The target is the polymerase nucleotidyl transferase domain-containing protein from Clostridiaceae.

Target sequence: MKLLNDLKLNKIDNLISLAVFGSYGTKYWREGNSDIDILVLIIKRYDIMDEINLEEIILPILKKFFNYENIHLTFLNMSDYDNRLAKQYLDSKNKLIIDEFKEIDFRLYVNKYLRENEWLIRKTREDSKLLEDINGSRL

Starting minibinder sequence: SPREELLRIWTRLYLRFFQRLVKKLKKLRAKRDAGEITPDEAAHMQLYRERLLEVYESFVRFLAKNRHELSEKDQREYIERKANYEAFKKE

Co-folded model of the target and the binder:
Amino acid sequence: MKLLNDLKLNKIDNLISLAVFGSYGTKYWREGNSDIDILVLIIKRYDIMDEINLEEIILPILKKFFNYENIHLTFLNMSDYDNRLAKQYLDSKNKLIIDEFKEIDFRLYVNKYLRENEWLIRKTREDSKLLEDINGSRL
Amino acid sequence: SPREELLRIWTRLYLRFFQRLVKKLKKLRAKRDAGEITPDEAAHMQLYRERLLEVYESFVRFLAKNRHELSEKDQREYIERKANYEAFKKE
């Protein structure tokens, strides 16, 4: 298992951090079949081109570092502290932090949101699971 | 020409990003159908669908803005992508 903290990555504009999530490093990950899933935390996103441009820069670097082709990048920005993925970022134990101050700020925003909205988050999760059960097979 | 080459490069960037999203959504759907999807992965499907629509819309606008400078192949792709986008929105 490769640790992102071992990656030597120069500062890239708009990039705060990278974090492994999903199955990589667990017993459920299968070489050749499974993706390595990485959250990319950025400062700001005006449109999808901010993600496209950054992915074209970092994805080849990550493929070389992991020596693996099936890597998927999922983007979050500083405004996404209330996104369902923000907790997965928070819980990740395999990160590379590039902009330490902004990364700390993001984690504080996520923790504050989770603490202040515990009941709403629980209710929303229950409703989403019910809707998934009803809709079953749809994208 | 340098302009035509630049447009081809940008078209390739859009297509690669779009294809990676589609590939990920198909993998997640296969996991869901097999009962192997985690609650977190299931929650990601909505985000990826929203990004896919956004990429598609951005790509159509890019092609439309540059349609007079596109190759014949890319002009056919513009027509196809616009039609597919309109159909997809109705779903």

All structures and effects on binding described here are computed predictions, not laboratory measurements.

## Step 1: Y48V

The change Y48V, in the binder's second helix, is predicted to improve binding greatly, and the variant becomes the incumbent, the design on which the next change is made. Tyrosine rests against target H72 and T74 and hydrogen-bonds to T74, whereas valine only grazes H72. Binder H44 now hydrogen-bonds to target T74 instead of Q88, and binder R51 gains contact with target I48 and a hydrogen bond to the F75 backbone. The bulky ring probably keeps these neighbors from settling against the target's strand.

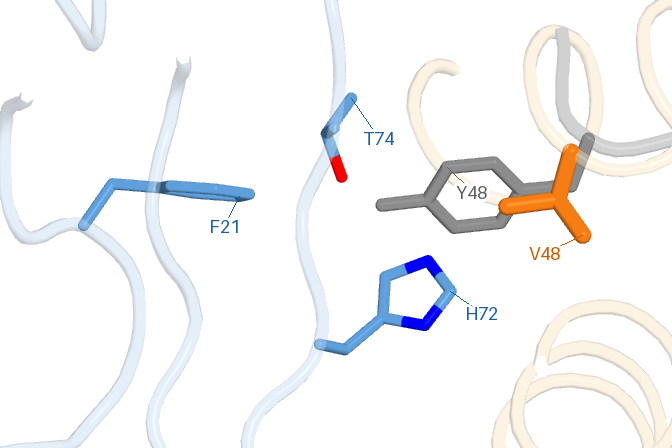
Y48V beside target F21, H72 and T74, with the old side chain in gray, the new one in orange and target residues in blue. Throughout, dashed lines are the polar contacts of just the one model drawn; the text goes by what most predictions agree on, which may be fewer bonds.

## Step 2: E54W

With E54W in helix 2, predicted affinity falls, and the change is dropped. Glutamate forms a salt bridge with target R45 and accepts a hydrogen bond from the I48 backbone. Tryptophan lies against target R45, D47 and I48 but makes neither polar bond, and binder R51 loses its packing against R45 and I48. The larger surface apparently cannot replace a well-placed carboxylate.

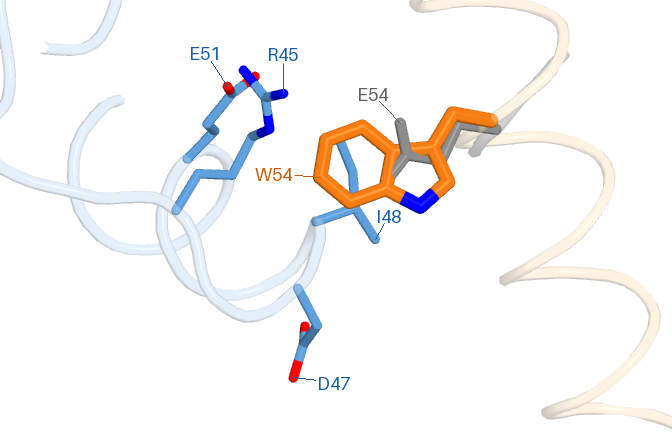
E54W with target R45, D47, I48 and E51.

## Step 3: P39K

P39K, in helix 2, ranks about level with the incumbent and is not kept. Lysine, like proline, only brushes target R84, which suggests a position at the margin of the interface.

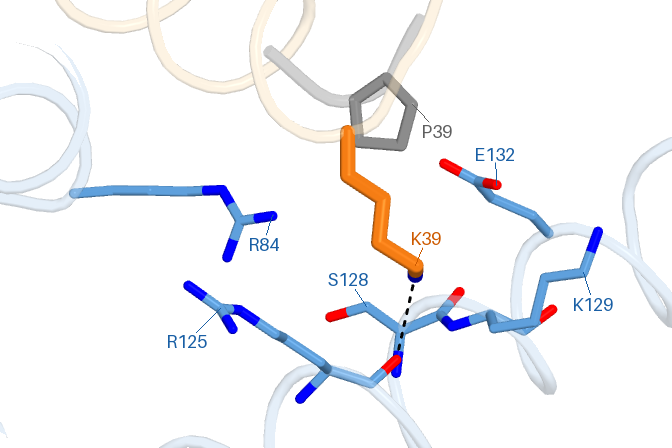
P39K with target R84, R125, S128, K129 and E132.

## Step 4: P39S

P39S leaves predicted affinity essentially unchanged, so proline stays. Serine turns the glancing contact with target R84 into a hydrogen bond. At the rim, such a bond may be worth little more than the bonds to water it replaces.

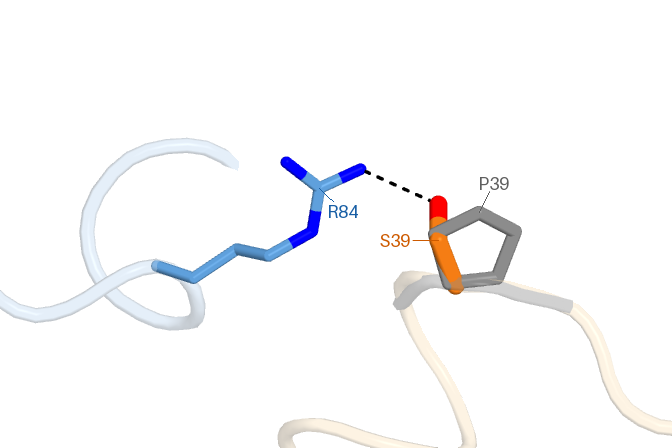
P39S beside target R84.

## Step 5: L21R

L21R, in helix 1, scores above the incumbent and is carried forward with Y48V. Leucine scarcely reaches target H72. Arginine packs against that histidine, forms a salt bridge with target E55 and hydrogen-bonds to the L73 backbone, while binder H44 gains packing against target T74. The benefit plausibly comes from a long, positive side chain that can serve both an acid on the target's helix and the backbone of its strand, as leucine cannot.

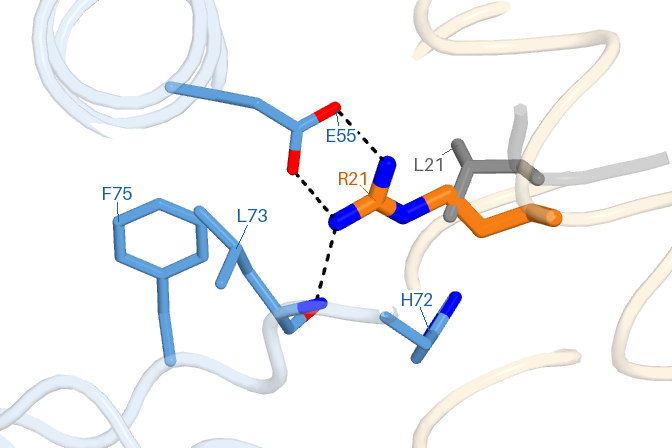
L21R with target E55, H72, L73 and F75.

## Step 6: V55A

The helix 2 change V55A is expected neither to help nor to hurt, and the incumbent stands. Alanine still contacts target I48, so valine's extra bulk seems unnecessary. Elsewhere, binder L47 gains contact with target T74, while binder K23 and K27 lose their respective hydrogen bonds to target N70 and the N33 backbone.

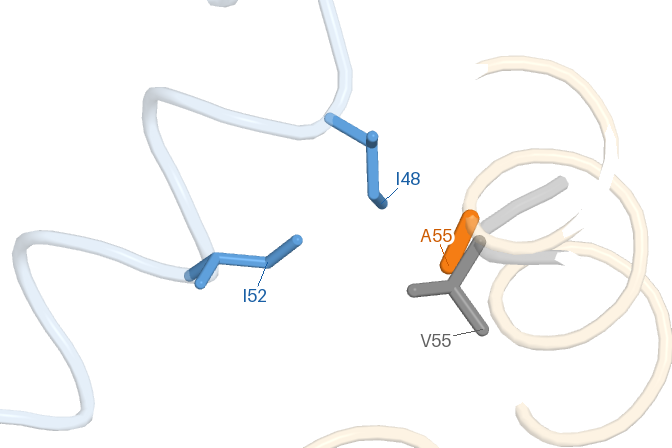
V55A with target I48 and I52.

## Step 7: D33N, V55A and R67K

Together, D33N in helix 1, V55A in helix 2 and R67K in a loop score about the same as the incumbent, and none is kept. Binder positions 33 and 67 have no lasting contact with the target before or after. Here A55 only skims target I48, and binder L47 loses contact with target L85, at no evident net cost.

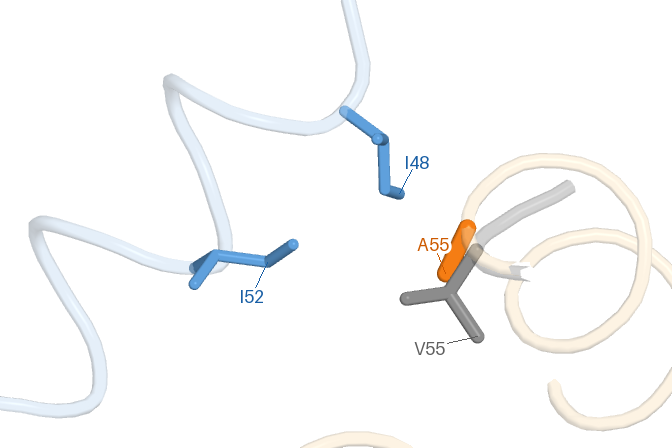
V55A, one of this step's changes, near target I48 and I52.

## Step 8: G35D, R51N and V55M

Combining G35D in a loop with R51N and V55M in helix 2 is predicted to impair binding, and the set is rejected. Although close to the like-charged target R45, binder R51 packs against R45, I48 and E51, forms a salt bridge with E51 and hydrogen-bonds to the F75 backbone. The shorter, neutral asparagine keeps none of this. Methionine preserves the contact with target I48, and position 35 stays clear of the target. Losing the arginine is the likeliest cause, but no variant isolates it, and contacts also shift elsewhere.

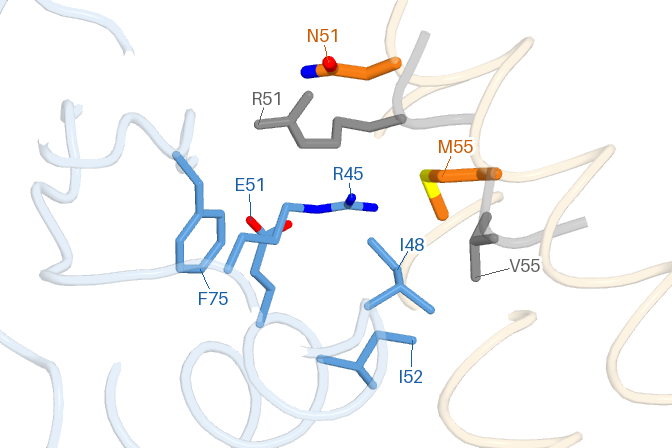
R51N and V55M with target R45, I48, E51, I52 and F75.

## Step 9: L13A

Predicted affinity holds steady with L13A in helix 1, and leucine is retained. Both residues lie against target E56, suggesting that this contact needs only the part of the side chain nearest the backbone.

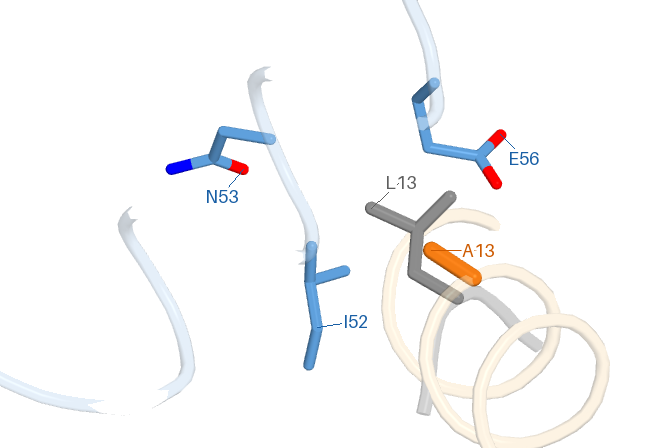
L13A with target I52, N53 and E56.

## Step 10: R8K

R8K, in helix 1, makes no appreciable difference to the ranking and is set aside. The change preserves the positive charge, and neither side chain engages the target consistently.

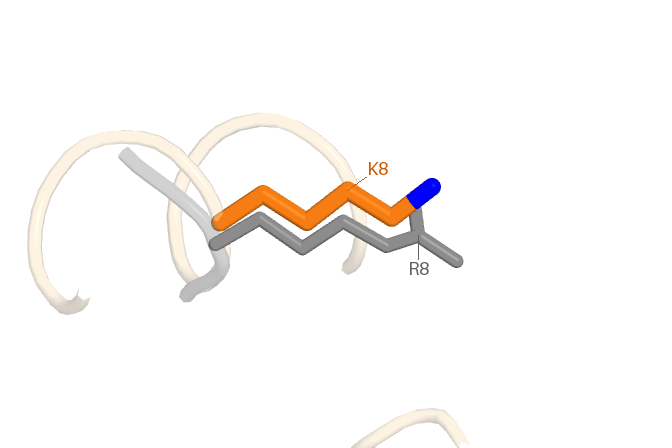
R8K, with no target residue near enough to be drawn.

## Step 11: F18M, V55A and H68V

When F18M in helix 1, V55A in helix 2 and H68V in a loop are made together, predicted affinity rises, and all three enter the incumbent. Binder positions 18 and 68 make no persistent target contact in either form, and alanine loosens the contact of position 55 with target I48. Binder L47 gains packing against target T74, while binder K27 and R51 lose their hydrogen bonds to the target backbone at N33 and F75.

These contacts do not explain the gain. Because V55A alone is neutral, F18M, H68V or the combination is presumably responsible, perhaps through the binder's own packing.

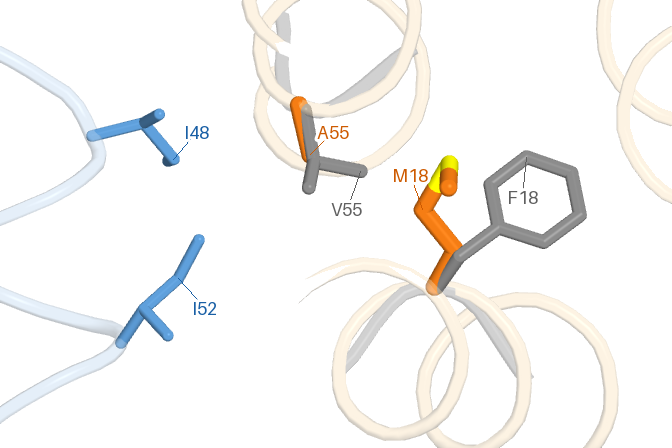
V55A and F18M with target I48 and I52.

## Step 12: P39E

P39E, in helix 2, scores on a par with the new incumbent and is not adopted. Glutamate forms a salt bridge with target R84, which proline hardly reaches. With lysine, serine and glutamate all making no difference, charge appears to matter little at this position.

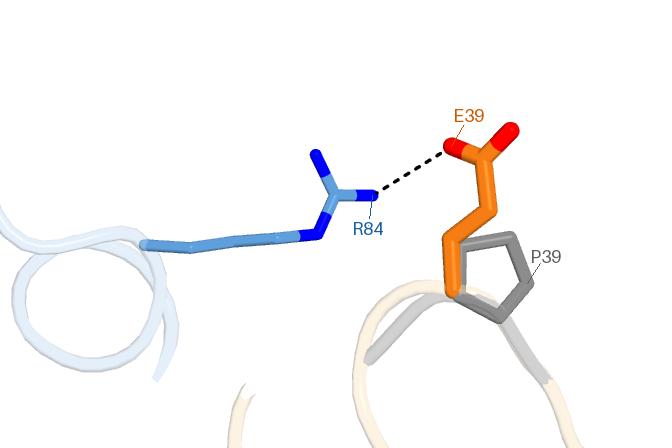
P39E beside target R84.

## Step 13: W10M

The helix 1 change W10M has little predicted effect on binding, so tryptophan remains. It has no stable contact with the target, and methionine adds only a faint one with target M49, probably too slight to matter.

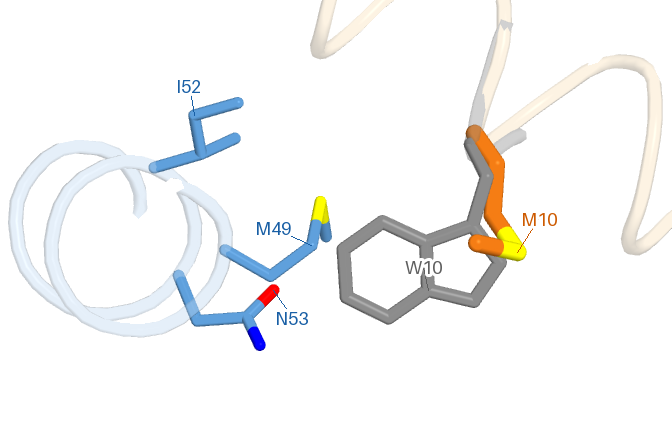
W10M with target M49, I52 and N53.

## Step 14: D40W

D40W, in helix 2, ranks alongside the incumbent and is not carried forward. Aspartate forms a salt bridge with target R84 and touches Q88. Tryptophan gives up the bridge and spreads across target F21, G22, L85 and Q88. The added packing may offset the lost charge pair, or the position may contribute little either way.

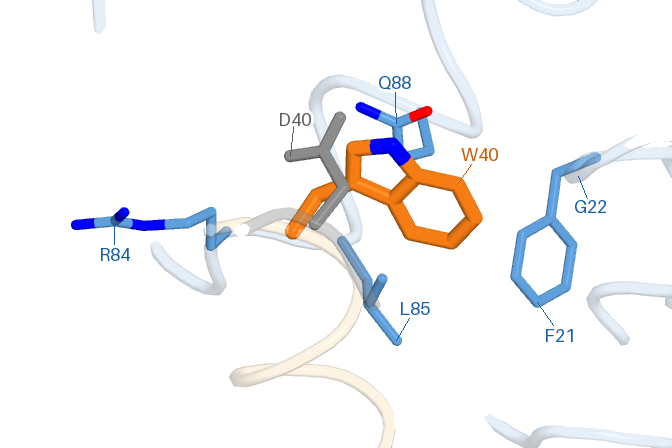
D40W with target F21, G22, R84, L85 and Q88.

## Step 15: Y14F, K23R and D40E

Y14F and K23R in helix 1, with D40E in helix 2, leave predicted affinity about where it is, and the incumbent is unchanged. Phenylalanine keeps tyrosine's packing against target M49 and I52. Where K23 grazes target N70, arginine packs against it, hydrogen-bonds to it and forms a salt bridge with target D35. Binder K27 also regains its bond to the target's N33 backbone. However, E40 lacks aspartate's bridge to target R84, and binder R16 loses its bridge to target E56, so gains and losses may cancel.

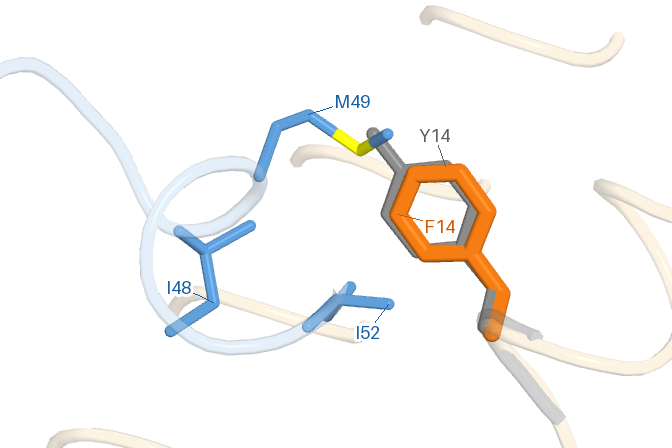
Y14F, one of this step's changes, near target I48, M49 and I52.

## Step 16: Y14F

On its own, Y14F scores level with the incumbent and is not kept. Either ring rests on target M49 and I52, and binder W10 picks up a contact with I52. The hydroxyl appears dispensable on this nonpolar patch.

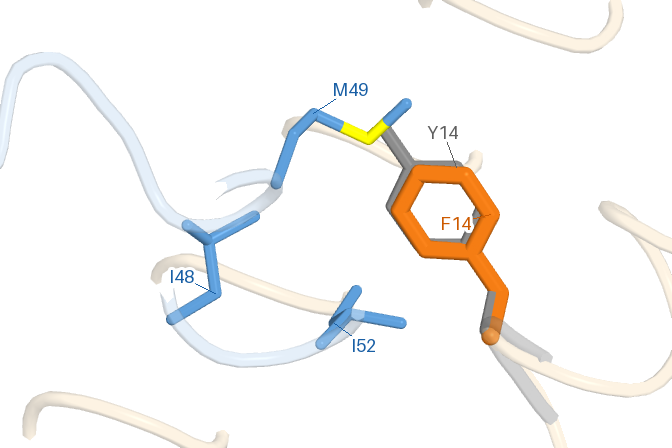
Y14F with target I48, M49 and I52.

## The resulting design

The best design carries F18M, L21R, Y48V, V55A and H68V. It ranks far better than the start, and its interface is predicted with confidence.

Final sequence: SPREELLRIWTRLYLRFMQRRVKKLKKLRAKRDAGEITPDEAAHMQLVRERLLEAYESFVRFLAKNRVELSEKDQREYIERKANYEAFKKE

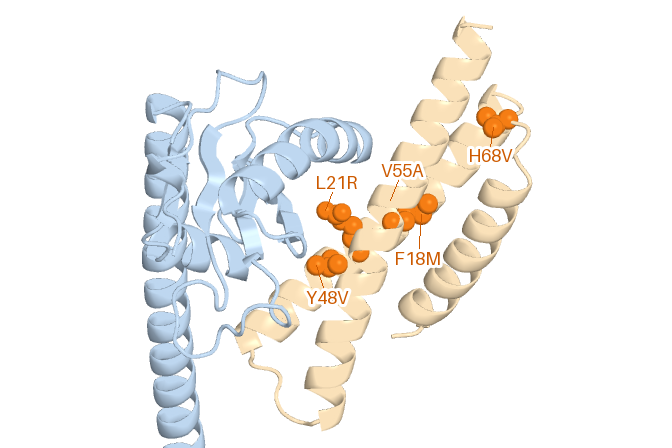
The final complex, with the target in pale blue, the binder in pale orange and side chains that differ from the start as orange spheres.

## What the target wants from a binder

The predictions favor two helices that fit closely around the target strand from H72 to F75. The largest gain comes from compact valine in place of tyrosine at binder position 48, with binder H44 taking over the hydrogen bond to target T74. Arginine is preferred to leucine at position 21, where it links target E55 to the strand. Glutamate at 54 suits target R45 and the I48 backbone, and arginine at 51, paired with target E51, appears valuable on less direct evidence.

Along helix 1, aromatic residues at 14 and 17 cover target I48, M49 and I52. Binder R16 and R20 meet the acidic patch at target E55 and E56, and binder K24 and K27 meet the one at D35 and D37. Of these positions only 14 is varied, and it accepts tyrosine or phenylalanine; the others are supported by modelled contacts alone.

Binder positions 8, 10, 13, 39 and 40 tolerate the substitutions tried, and alanine suffices at 55. The predictions argue against a bulky ring at 48, tryptophan in place of the acid at 54 and, probably, a short neutral residue at 51. They show no clear reward for extra polar bonds to target R84 at the rim.